The target is an ATP synthase F1 complex delta/epsilon subunit N-terminal domain-containing protein from the Parcubacteria group.

Target sequence: MSSELQLKIISLKEVVYNDYVDSVTLPTKAGEITVLPHHAPLISHLAKGTLRARRRGSEGHPKAFDIQGGFMEITSNSRLTVLLG

Starting antibody Fv, with VH and VL each numbered sequentially: VH: QVQLVQSGAEVKKPGASVKVSCKGSGYTFKDVFVHWVRQAPGQRLEWIGEIKPKSGRARYNQKFKGRVTLTVDISASTAYMELSSLRSEDTAVYYCARESGKLGVIDIWGQGTLVTVSS VL: DVVMTQSPLSLPVTPGEPASISCRSSQSLLLGKKINLLNWYLQKPGQSPQLLIYGASNRASGVPDRFSGSGSGTDFTLKISRVEAEDVGVYYCMQDLEYPLTFGQGTKVEIK

A model of the two together, with the target as the first chain:
């Protein structure tokens, strides 16, 4: 029950996405990473590129967000928060 | 106006289950998290869990370890919390609350449902 | 779990005077050097909680400007510049960074 990964994307103090997802692939300045449930805690700077979130039952059709940069943080309980711009 | 209306007070015996309902109106129910929080007499507020109505996916405070189940009925704009294997220390006011879609914070709370567990 | 600690737990105040409530978290709530995931709620007698402050310092809609929030990281303060009779109740801080979401013990503000 606690294996859910939450993705929350914030832009200009507004939430543009907030849902459970199965994985997130995102461009960090250190390279592309994929975040799964139970990923170790991490803070990183985001590079320009595409963030892709995959949800159960959405085979082949991930939710995509084009980003210009920002920050990400993964907490120990599978919450990924992304600050854009 | 945004409103959450909860079901009425319940009196239960130890070992029973309770199911509290929370009907949302004035916003798009399926799009935002519903949270459940309780407050035992004289105690701090305690987060129970959250559910995203659109998917029915939920996350729980591990303190409740398999005793709580959150569900929704989107067609009725209603969320439910079921707590099983009730103990006297589960006596509390149970709140639902929604998370603002724009701000991403818990902003509107239901009126609360008193659940009393006594033998 | 992130532990939220409030002080004082009881705060009798004289109407018209300022009040200050402290909240400390066991870990930093600052996200991306920009946003503190710390909210304040007021529970008036016989009522459900209501949002006062979000993001440590932003007043919710309809909240009077005598309420202000400040602080960052692990130390946060709620201030009421001039307490009014309608301000009595229990004030809670809450962190929204990590699961489970957790609240402080509450600070009971009452008119003496």
């Amino acid at each position: 029950m606690s294996s859910e990964l939450q993705l929350k994307i914030i832009s200009l103090k507004e939430v543009v996405y907030n849902d459970y997802v199965d994985s997130v692939t995102l461009p960090t300045k250190a390279g592309e990473i994929t975040v799964l449930p139970h990923h170790a805690p991490l803070i990183s700077h985001l590079a320009k590129g595409t963030l892709r979130a995959r949800r159960r039952g959405s085979e082949g059709h991930p939710k995509a967000f084009d980003i210009q940069g920002g920050f990400m943080e993964i907490t120990s309980n599978s919450r990924l928060t992304v600050l854009l711009g | 106006q945004v409103q959450l209306v909860q079901s009425g007070a319940e009196v239960k015996k130890p070992g029973a289950s309770v199911k509290v309902s929370c009907k949302g109106s004035g916003y798009t129910f399926k799009d935002v998290f519903v949270h459940w929080v309780r407050q035992a007499p004289g105690q701090r507020l305690e987060w129970i869990g959250e559910i995203k109505p659109k998917s029915g996916r939920a996350r729980y405070n591990q303190k409740f370890k398999g005793r709580v189940t959150l569900t929704v009925d989107i067609s009725a704009s209603t969320a439910y919390m079921e707590l099983s294997s009730l103990r006297s220390e589960d006596t509390a006011v149970y709140y639902c609350a929604r998370e603002s879609g724009k701000l991403g914070v818990i902003d509107i709370w239901g009126q609360g449902t008193l659940v009393t567990v006594s033998s | 779990d992130v532990v939220m600690t409030q002080s004082p737990l009881s705060l009798p105040v004289t109407p018209g005077e300022p009040a200050s409530i402290s909240c400390r978290s066991s870990q930093s709530l600052l996200l991306g050097k920009k946003i503190n995931l710390l909210n304040w709620y007021l529970q008036k007698p016989g009522q459900s909680p209501q949002l006062l402050i979000y993001g440590a310092s932003n007043r919710a809609s309809g909240v009077p400007d005598r309420f202000s929030g400040s602080g960052s990281g692990t130390d946060f303060t709620l201030k009421i510049s001039r307490v009014e009779a309608e301000d009595v109740g229990v004030y809670y801080c809450m962190q929204d960074l990590e699961y489970p979401l957790t609240f402080g013990q509450g600070t009971k503000v009452e008119i003496k």

All structures and binding outcomes here are predictions, with no experimental measurements behind them.

## Round 1: VH V105A

Against the target, the VH V105A variant is predicted to perform on par with the starting design, which remains the parent. Neither valine nor alanine makes a steady contact from this CDR-H3 position. Backbone hydrogen bonds to target Val15 and Lys8 pass to neighboring loop residues, suggesting that the loop adjusts at little cost.

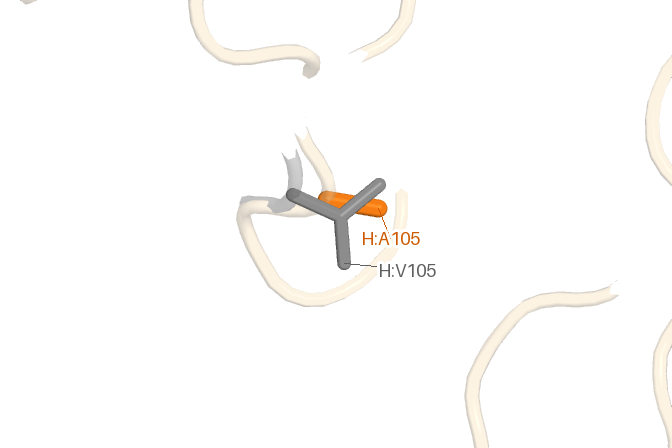
VH V105A, with the old side chain gray and the new one orange; target residues, blue in close-ups, are too distant to appear. The close-ups each come from a single predicted structure, whose polar contacts are dashed; the text goes by what most predictions agree on, which may be fewer bonds.

## Round 2: VL L97Y

The VL L97Y variant is predicted to bind the target better. In CDR-L3, VL Leu97 rests against target Thr75 and hydrogen-bonds through its backbone to target Arg79. Tyrosine keeps both contacts and adds packing and a hydrogen bond with target Glu73. Its long, hydroxyl-tipped side chain plausibly suits this polar patch. The variant becomes the parent.

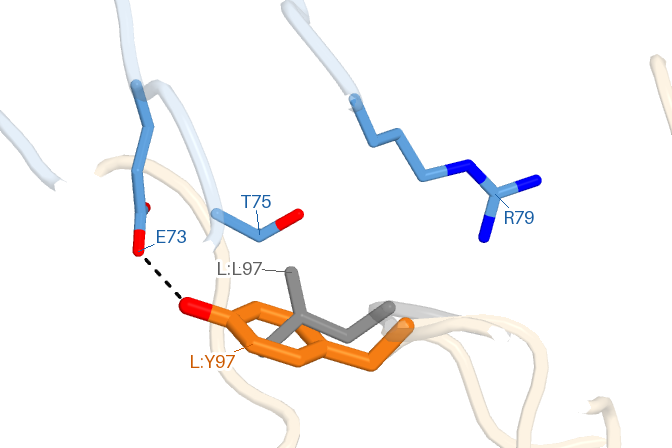
VL L97Y with target Glu73, Thr75 and Arg79.

## Round 3: VH K30T

With VH K30T, the antibody is expected to bind more tightly. Neither residue at this CDR-H1 position touches the target steadily. VH Arg59 gains packing against target Glu4, but the contacts do not explain how the replacement helps. It is carried forward.

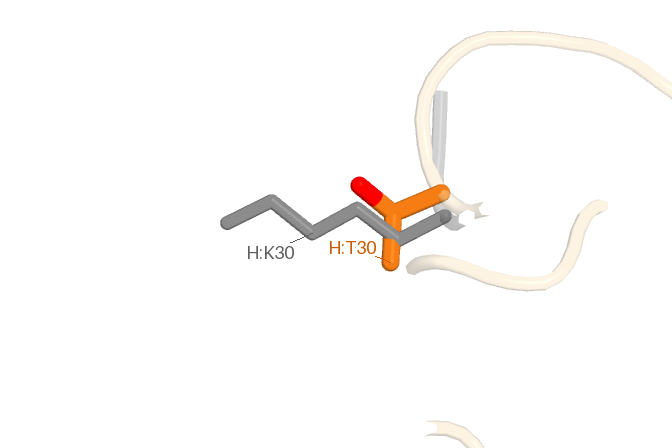
VH K30T, with no target residue near enough to draw.

## Round 4: VH R59Y

For the VH R59Y variant, the modelled interface binds worse, and the parent stands. In CDR-H2, VH Arg59 hydrogen-bonds to the backbone of target Glu4 and Asn77. Tyrosine retains the contacts with target Tyr20 but loses those bonds, and VL Glu98 also loses contacts. One hydroxyl probably cannot substitute for arginine's several donors.

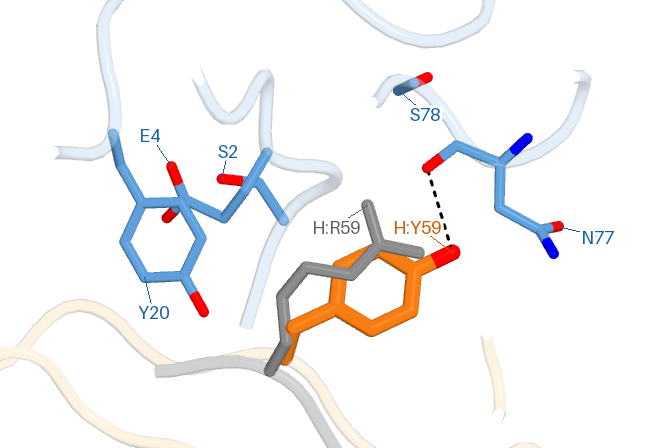
VH R59Y with target Glu4, Tyr20, Asn77 and Ser78.

## Round 5: VL Y97L/E98Q/Y99E

Against the target, the VL Y97L/E98Q/Y99E variant is predicted to perform far worse than the parent and is discarded. The parent's three residues hydrogen-bond to target Gln6, Glu73, Thr75, Ser76, Asn77 and Arg79. The variant cannot be placed reliably on the target. Disruption of this network is a likely cause, but no single replacement can be blamed.

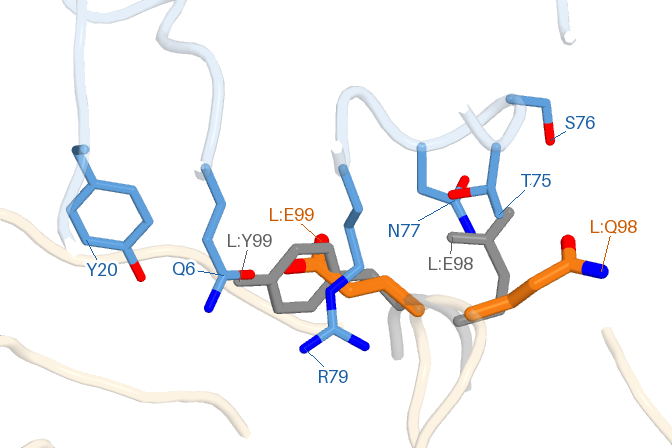
VL E98Q/Y99E with target Gln6, Thr75, Ser76, Asn77 and Arg79.

## Round 6: VH K54N/VH E99V/VL K33F

The VH K54N/VH E99V/VL K33F variant is predicted to bind the target better. Neither lysine has a steady contact, whereas VH Asn54 hydrogen-bonds to target Asp19 and VL Phe33 lies against the hydrophobic target Ile43. VH Val99 gives up glutamate's hydrogen bond to target Asn18 and only grazes that residue. The gains appear to outweigh the losses, although the individual contributions are unknown. All three replacements enter the parent.

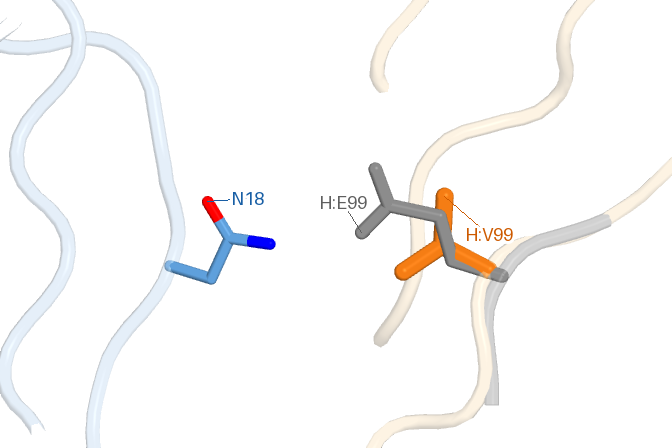
VH E99V with target Asn18.

## Round 7: VH R59G/VL D96N/VL E98D

With VH R59G/VL D96N/VL E98D, the antibody is expected to bind more loosely, so the parent is kept. Glycine loses the arginine's bonds to the target backbone, and neutral VL Asn96 loses the salt bridge to target Arg79. VL Asp98 still bonds to target Asn77, while exchanging target Ser76 for Thr75. The first two losses are plausible causes, but this round cannot separate them.

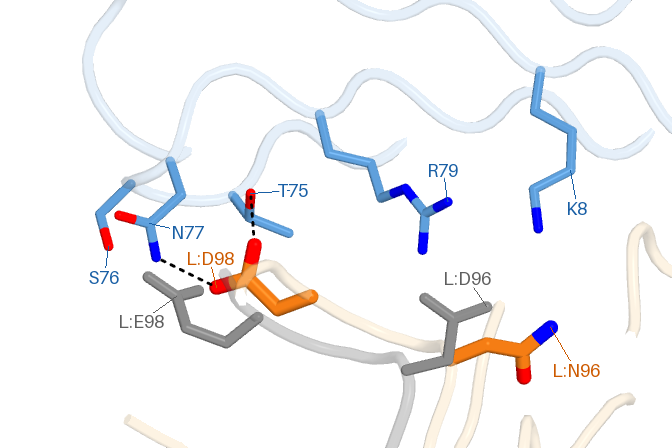
VL D96N/E98D with target Lys8, Thr75, Ser76, Asn77 and Arg79.

## Round 8: VH F33L/K52T/N54D

For the VH F33L/K52T/N54D variant, computed binding is far worse, and the set is dropped. In the parent, VH Phe33 covers target Asn18, Asp19 and Tyr20, while VH Lys52 and Asn54 both engage that aspartate. No dependable arrangement emerges for the variant. Removing a ring and a salt bridge while placing an acid beside target Asp19 could all contribute.

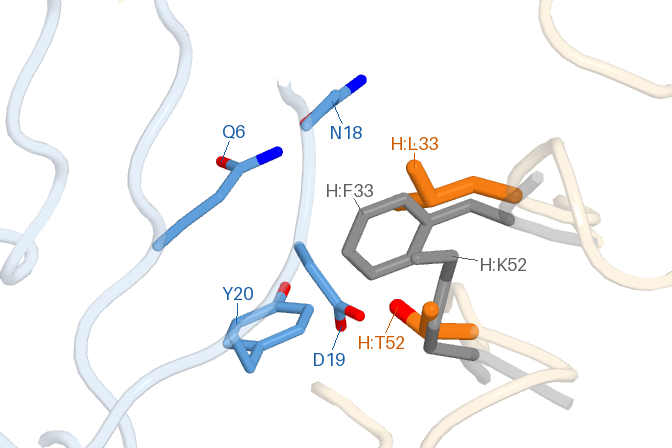
VH F33L/K52T with target Gln6, Asn18, Asp19 and Tyr20.

## Round 9: VH F33Y

Against the target, the VH F33Y variant is predicted to perform far worse than the parent and is set aside. Tyrosine adds only a hydroxyl to the ring that covers target Asn18 through Tyr20, yet the binding geometry becomes uncertain. The site may lack room or a partner for that group.

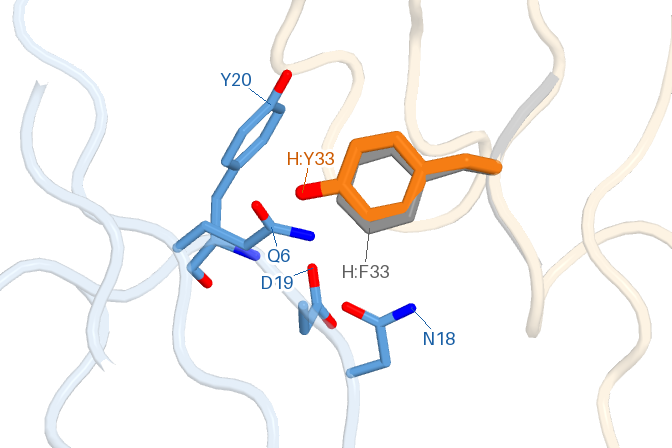
VH F33Y laid onto the parent's pose, with target Gln6, Asn18, Asp19 and Tyr20.

## Round 10: VL Y97D

The VL Y97D variant is predicted to bind the target far worse and is not kept. The tyrosine's hydrogen bond to target Glu73 and its packing against target Thr75 disappear. The antibody shifts, leaving the aspartate just brushing target Lys63. A short acid probably packs poorly here and is repelled by target Glu73, unlike leucine or tyrosine.

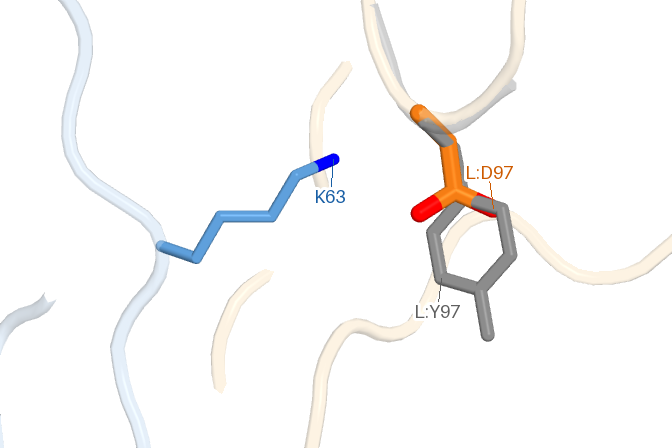
VL Y97D with target Lys63, the parent laid onto the variant's pose.

## Round 11: VH E50R

With VH E50R, the antibody is expected to bind much more loosely, so glutamate stays. VH Glu50 lies against target Tyr20 and hydrogen-bonds to it, whereas the arginine variant has no well-defined placement. Exchanging an acceptor for a longer, positive donor presumably spoils this fit.

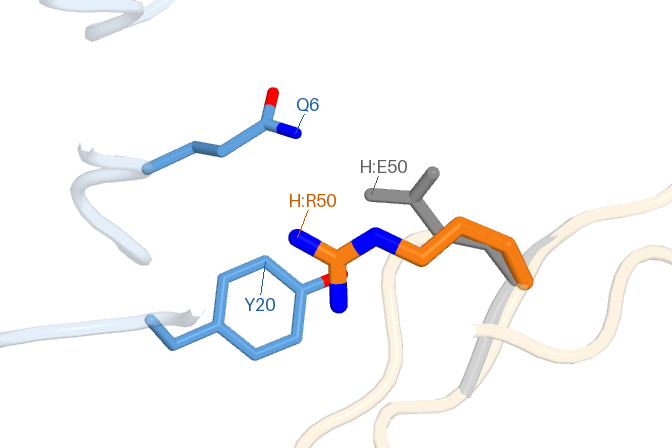
VH E50R laid onto the parent's pose, with target Gln6 and Tyr20.

## Round 12: VH F33D

For the VH F33D variant, modelled binding is far worse, and the parent is unchanged. The complex is too uncertain to show new contacts. Aspartate lacks the broad face that phenylalanine presents to target Asn18 through Tyr20, and it may also repel target Asp19.

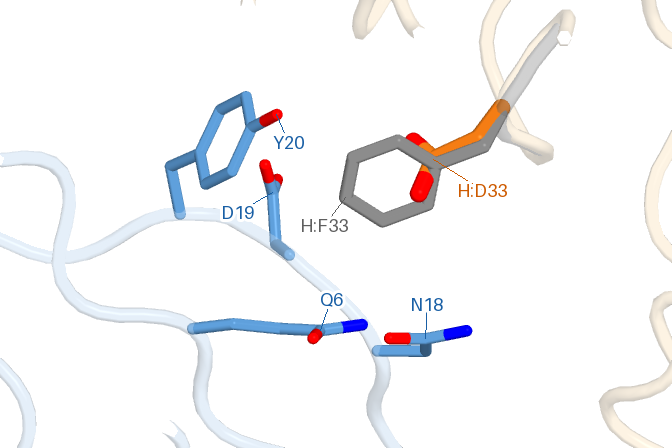
VH F33D laid onto the parent's pose, with target Gln6, Asn18, Asp19 and Tyr20.

## Round 13: VH F33Q

Against the target, the VH F33Q variant is predicted to perform far worse than the parent and is rejected. Glutamine hydrogen-bonds to target Asn18 but loses the ring's packing. Together with the tyrosine and aspartate results, this suggests that the site favors a nonpolar ring, for which a new hydrogen bond is poor compensation.

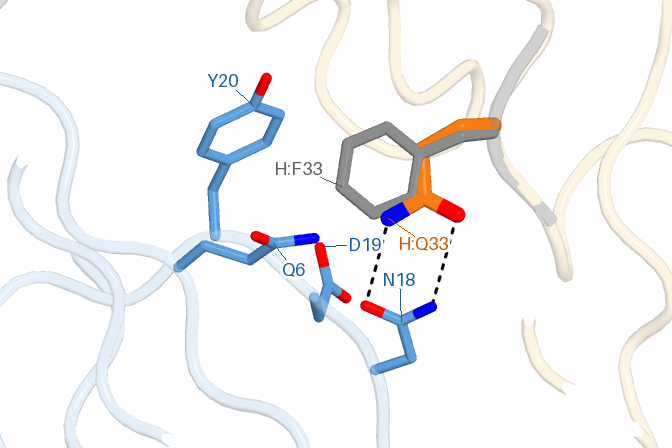
VH F33Q with target Gln6, Asn18, Asp19 and Tyr20.

## Round 14: VL D96N

The VL D96N variant is predicted to bind the target far worse, so aspartate is retained. The backbone hydrogen bond to target Arg79 survives, but the salt bridge is lost, along with some VH packing. Because the two side chains are similar in shape, charge is the likely cause. The contacts do not explain why the penalty is smaller in round 7, which includes this replacement.

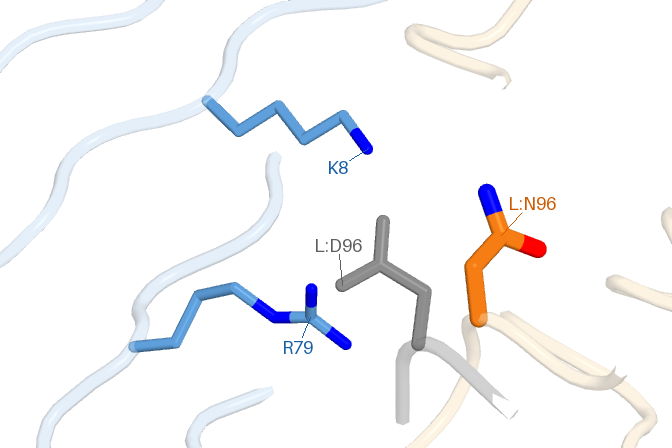
VL D96N with target Lys8 and Arg79.

## Round 15: VL L31Y

With VL L31Y, the antibody is expected to bind much more loosely, and the parent stands. In CDR-L1, VL Leu31 sits against target Glu73 and Thr81. Tyrosine keeps that packing, hydrogen-bonds to the backbone of both residues and reaches target Leu83, which VL Lys34 no longer packs against. These changes do not account for so large a decline, and they show that added contacts need not improve a design.

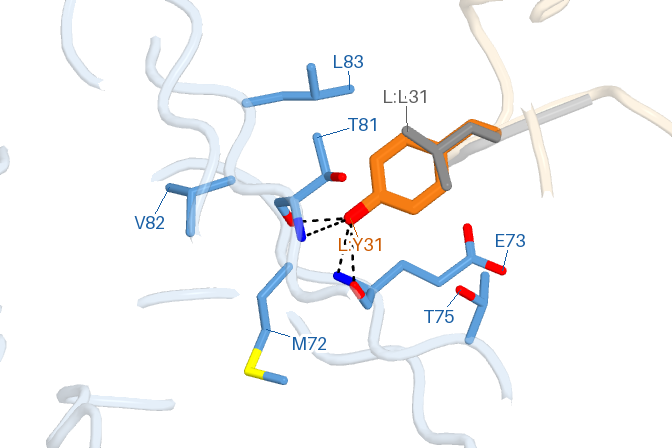
VL L31Y with target Glu73, Thr75, Thr81 and Leu83.

## Round 16: VH E50Y

For the VH E50Y variant, computed binding is far worse, and the replacement is dropped. Glutamate's defined contact with target Tyr20 gives way to an unreliable model of the complex. Tyrosine, like arginine, is bulkier and lacks a carboxylate, so either crowding or the loss of a good acceptor may be responsible.

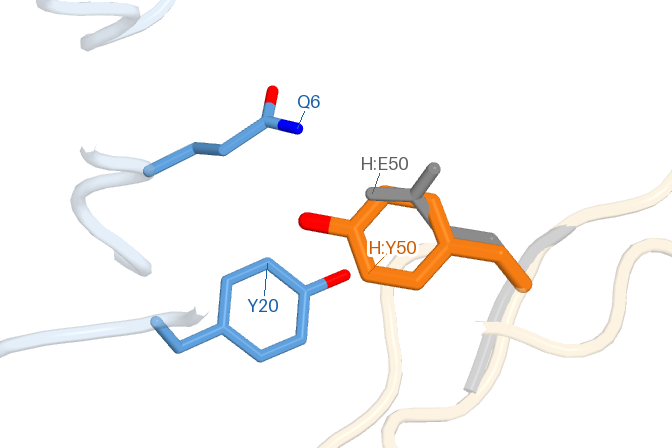
VH E50Y laid onto the parent's pose, with target Gln6 and Tyr20.

## What the target wants from a binder

The best design is the round 6 variant, which carries VH K30T/K54N/E99V and VL K33F/L97Y. It is predicted to bind far better than the starting antibody, with a confidently modelled interface.

Final sequence: VH: QVQLVQSGAEVKKPGASVKVSCKGSGYTFTDVFVHWVRQAPGQRLEWIGEIKPNSGRARYNQKFKGRVTLTVDISASTAYMELSSLRSEDTAVYYCARVSGKLGVIDIWGQGTLVTVSS VL: DVVMTQSPLSLPVTPGEPASISCRSSQSLLLGFKINLLNWYLQKPGQSPQLLIYGASNRASGVPDRFSGSGSGTDFTLKISRVEAEDVGVYYCMQDYEYPLTFGQGTKVEIK

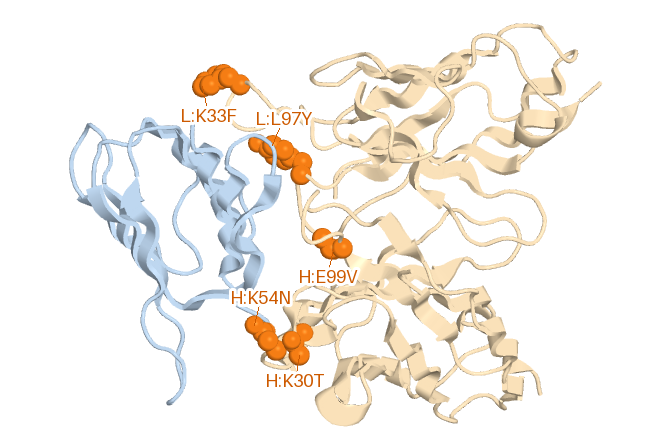
The final complex, with the target pale blue, the antibody pale orange and side chains that differ from the start as orange spheres.

Around target Asn18 through Tyr20, the predictions favor phenylalanine at VH 33, glutamate at VH 50, and donors for target Asp19, as supplied by VH Lys52 and Asn54. Arginine at VH 59 extends this patch by bonding to the target backbone.

Along target Glu73 through Thr81, they favor a negative charge at VL 96 opposite target Arg79, tyrosine at VL 97, and leucine over tyrosine at VL 31. VL Glu98 and Tyr99 add hydrogen bonds, and VL Phe33 adds hydrophobic contact with target Ile43. These last three positions, like VH 52 and 54, are tested only in combination.

The predictions disfavor polar groups at VH 33, bulky residues at VH 50, an acid at VL 97 and loss of the charge at VL 96. The improving rounds preserve the central contacts, and most of their replacements either extend an existing contact or fall at positions that had none.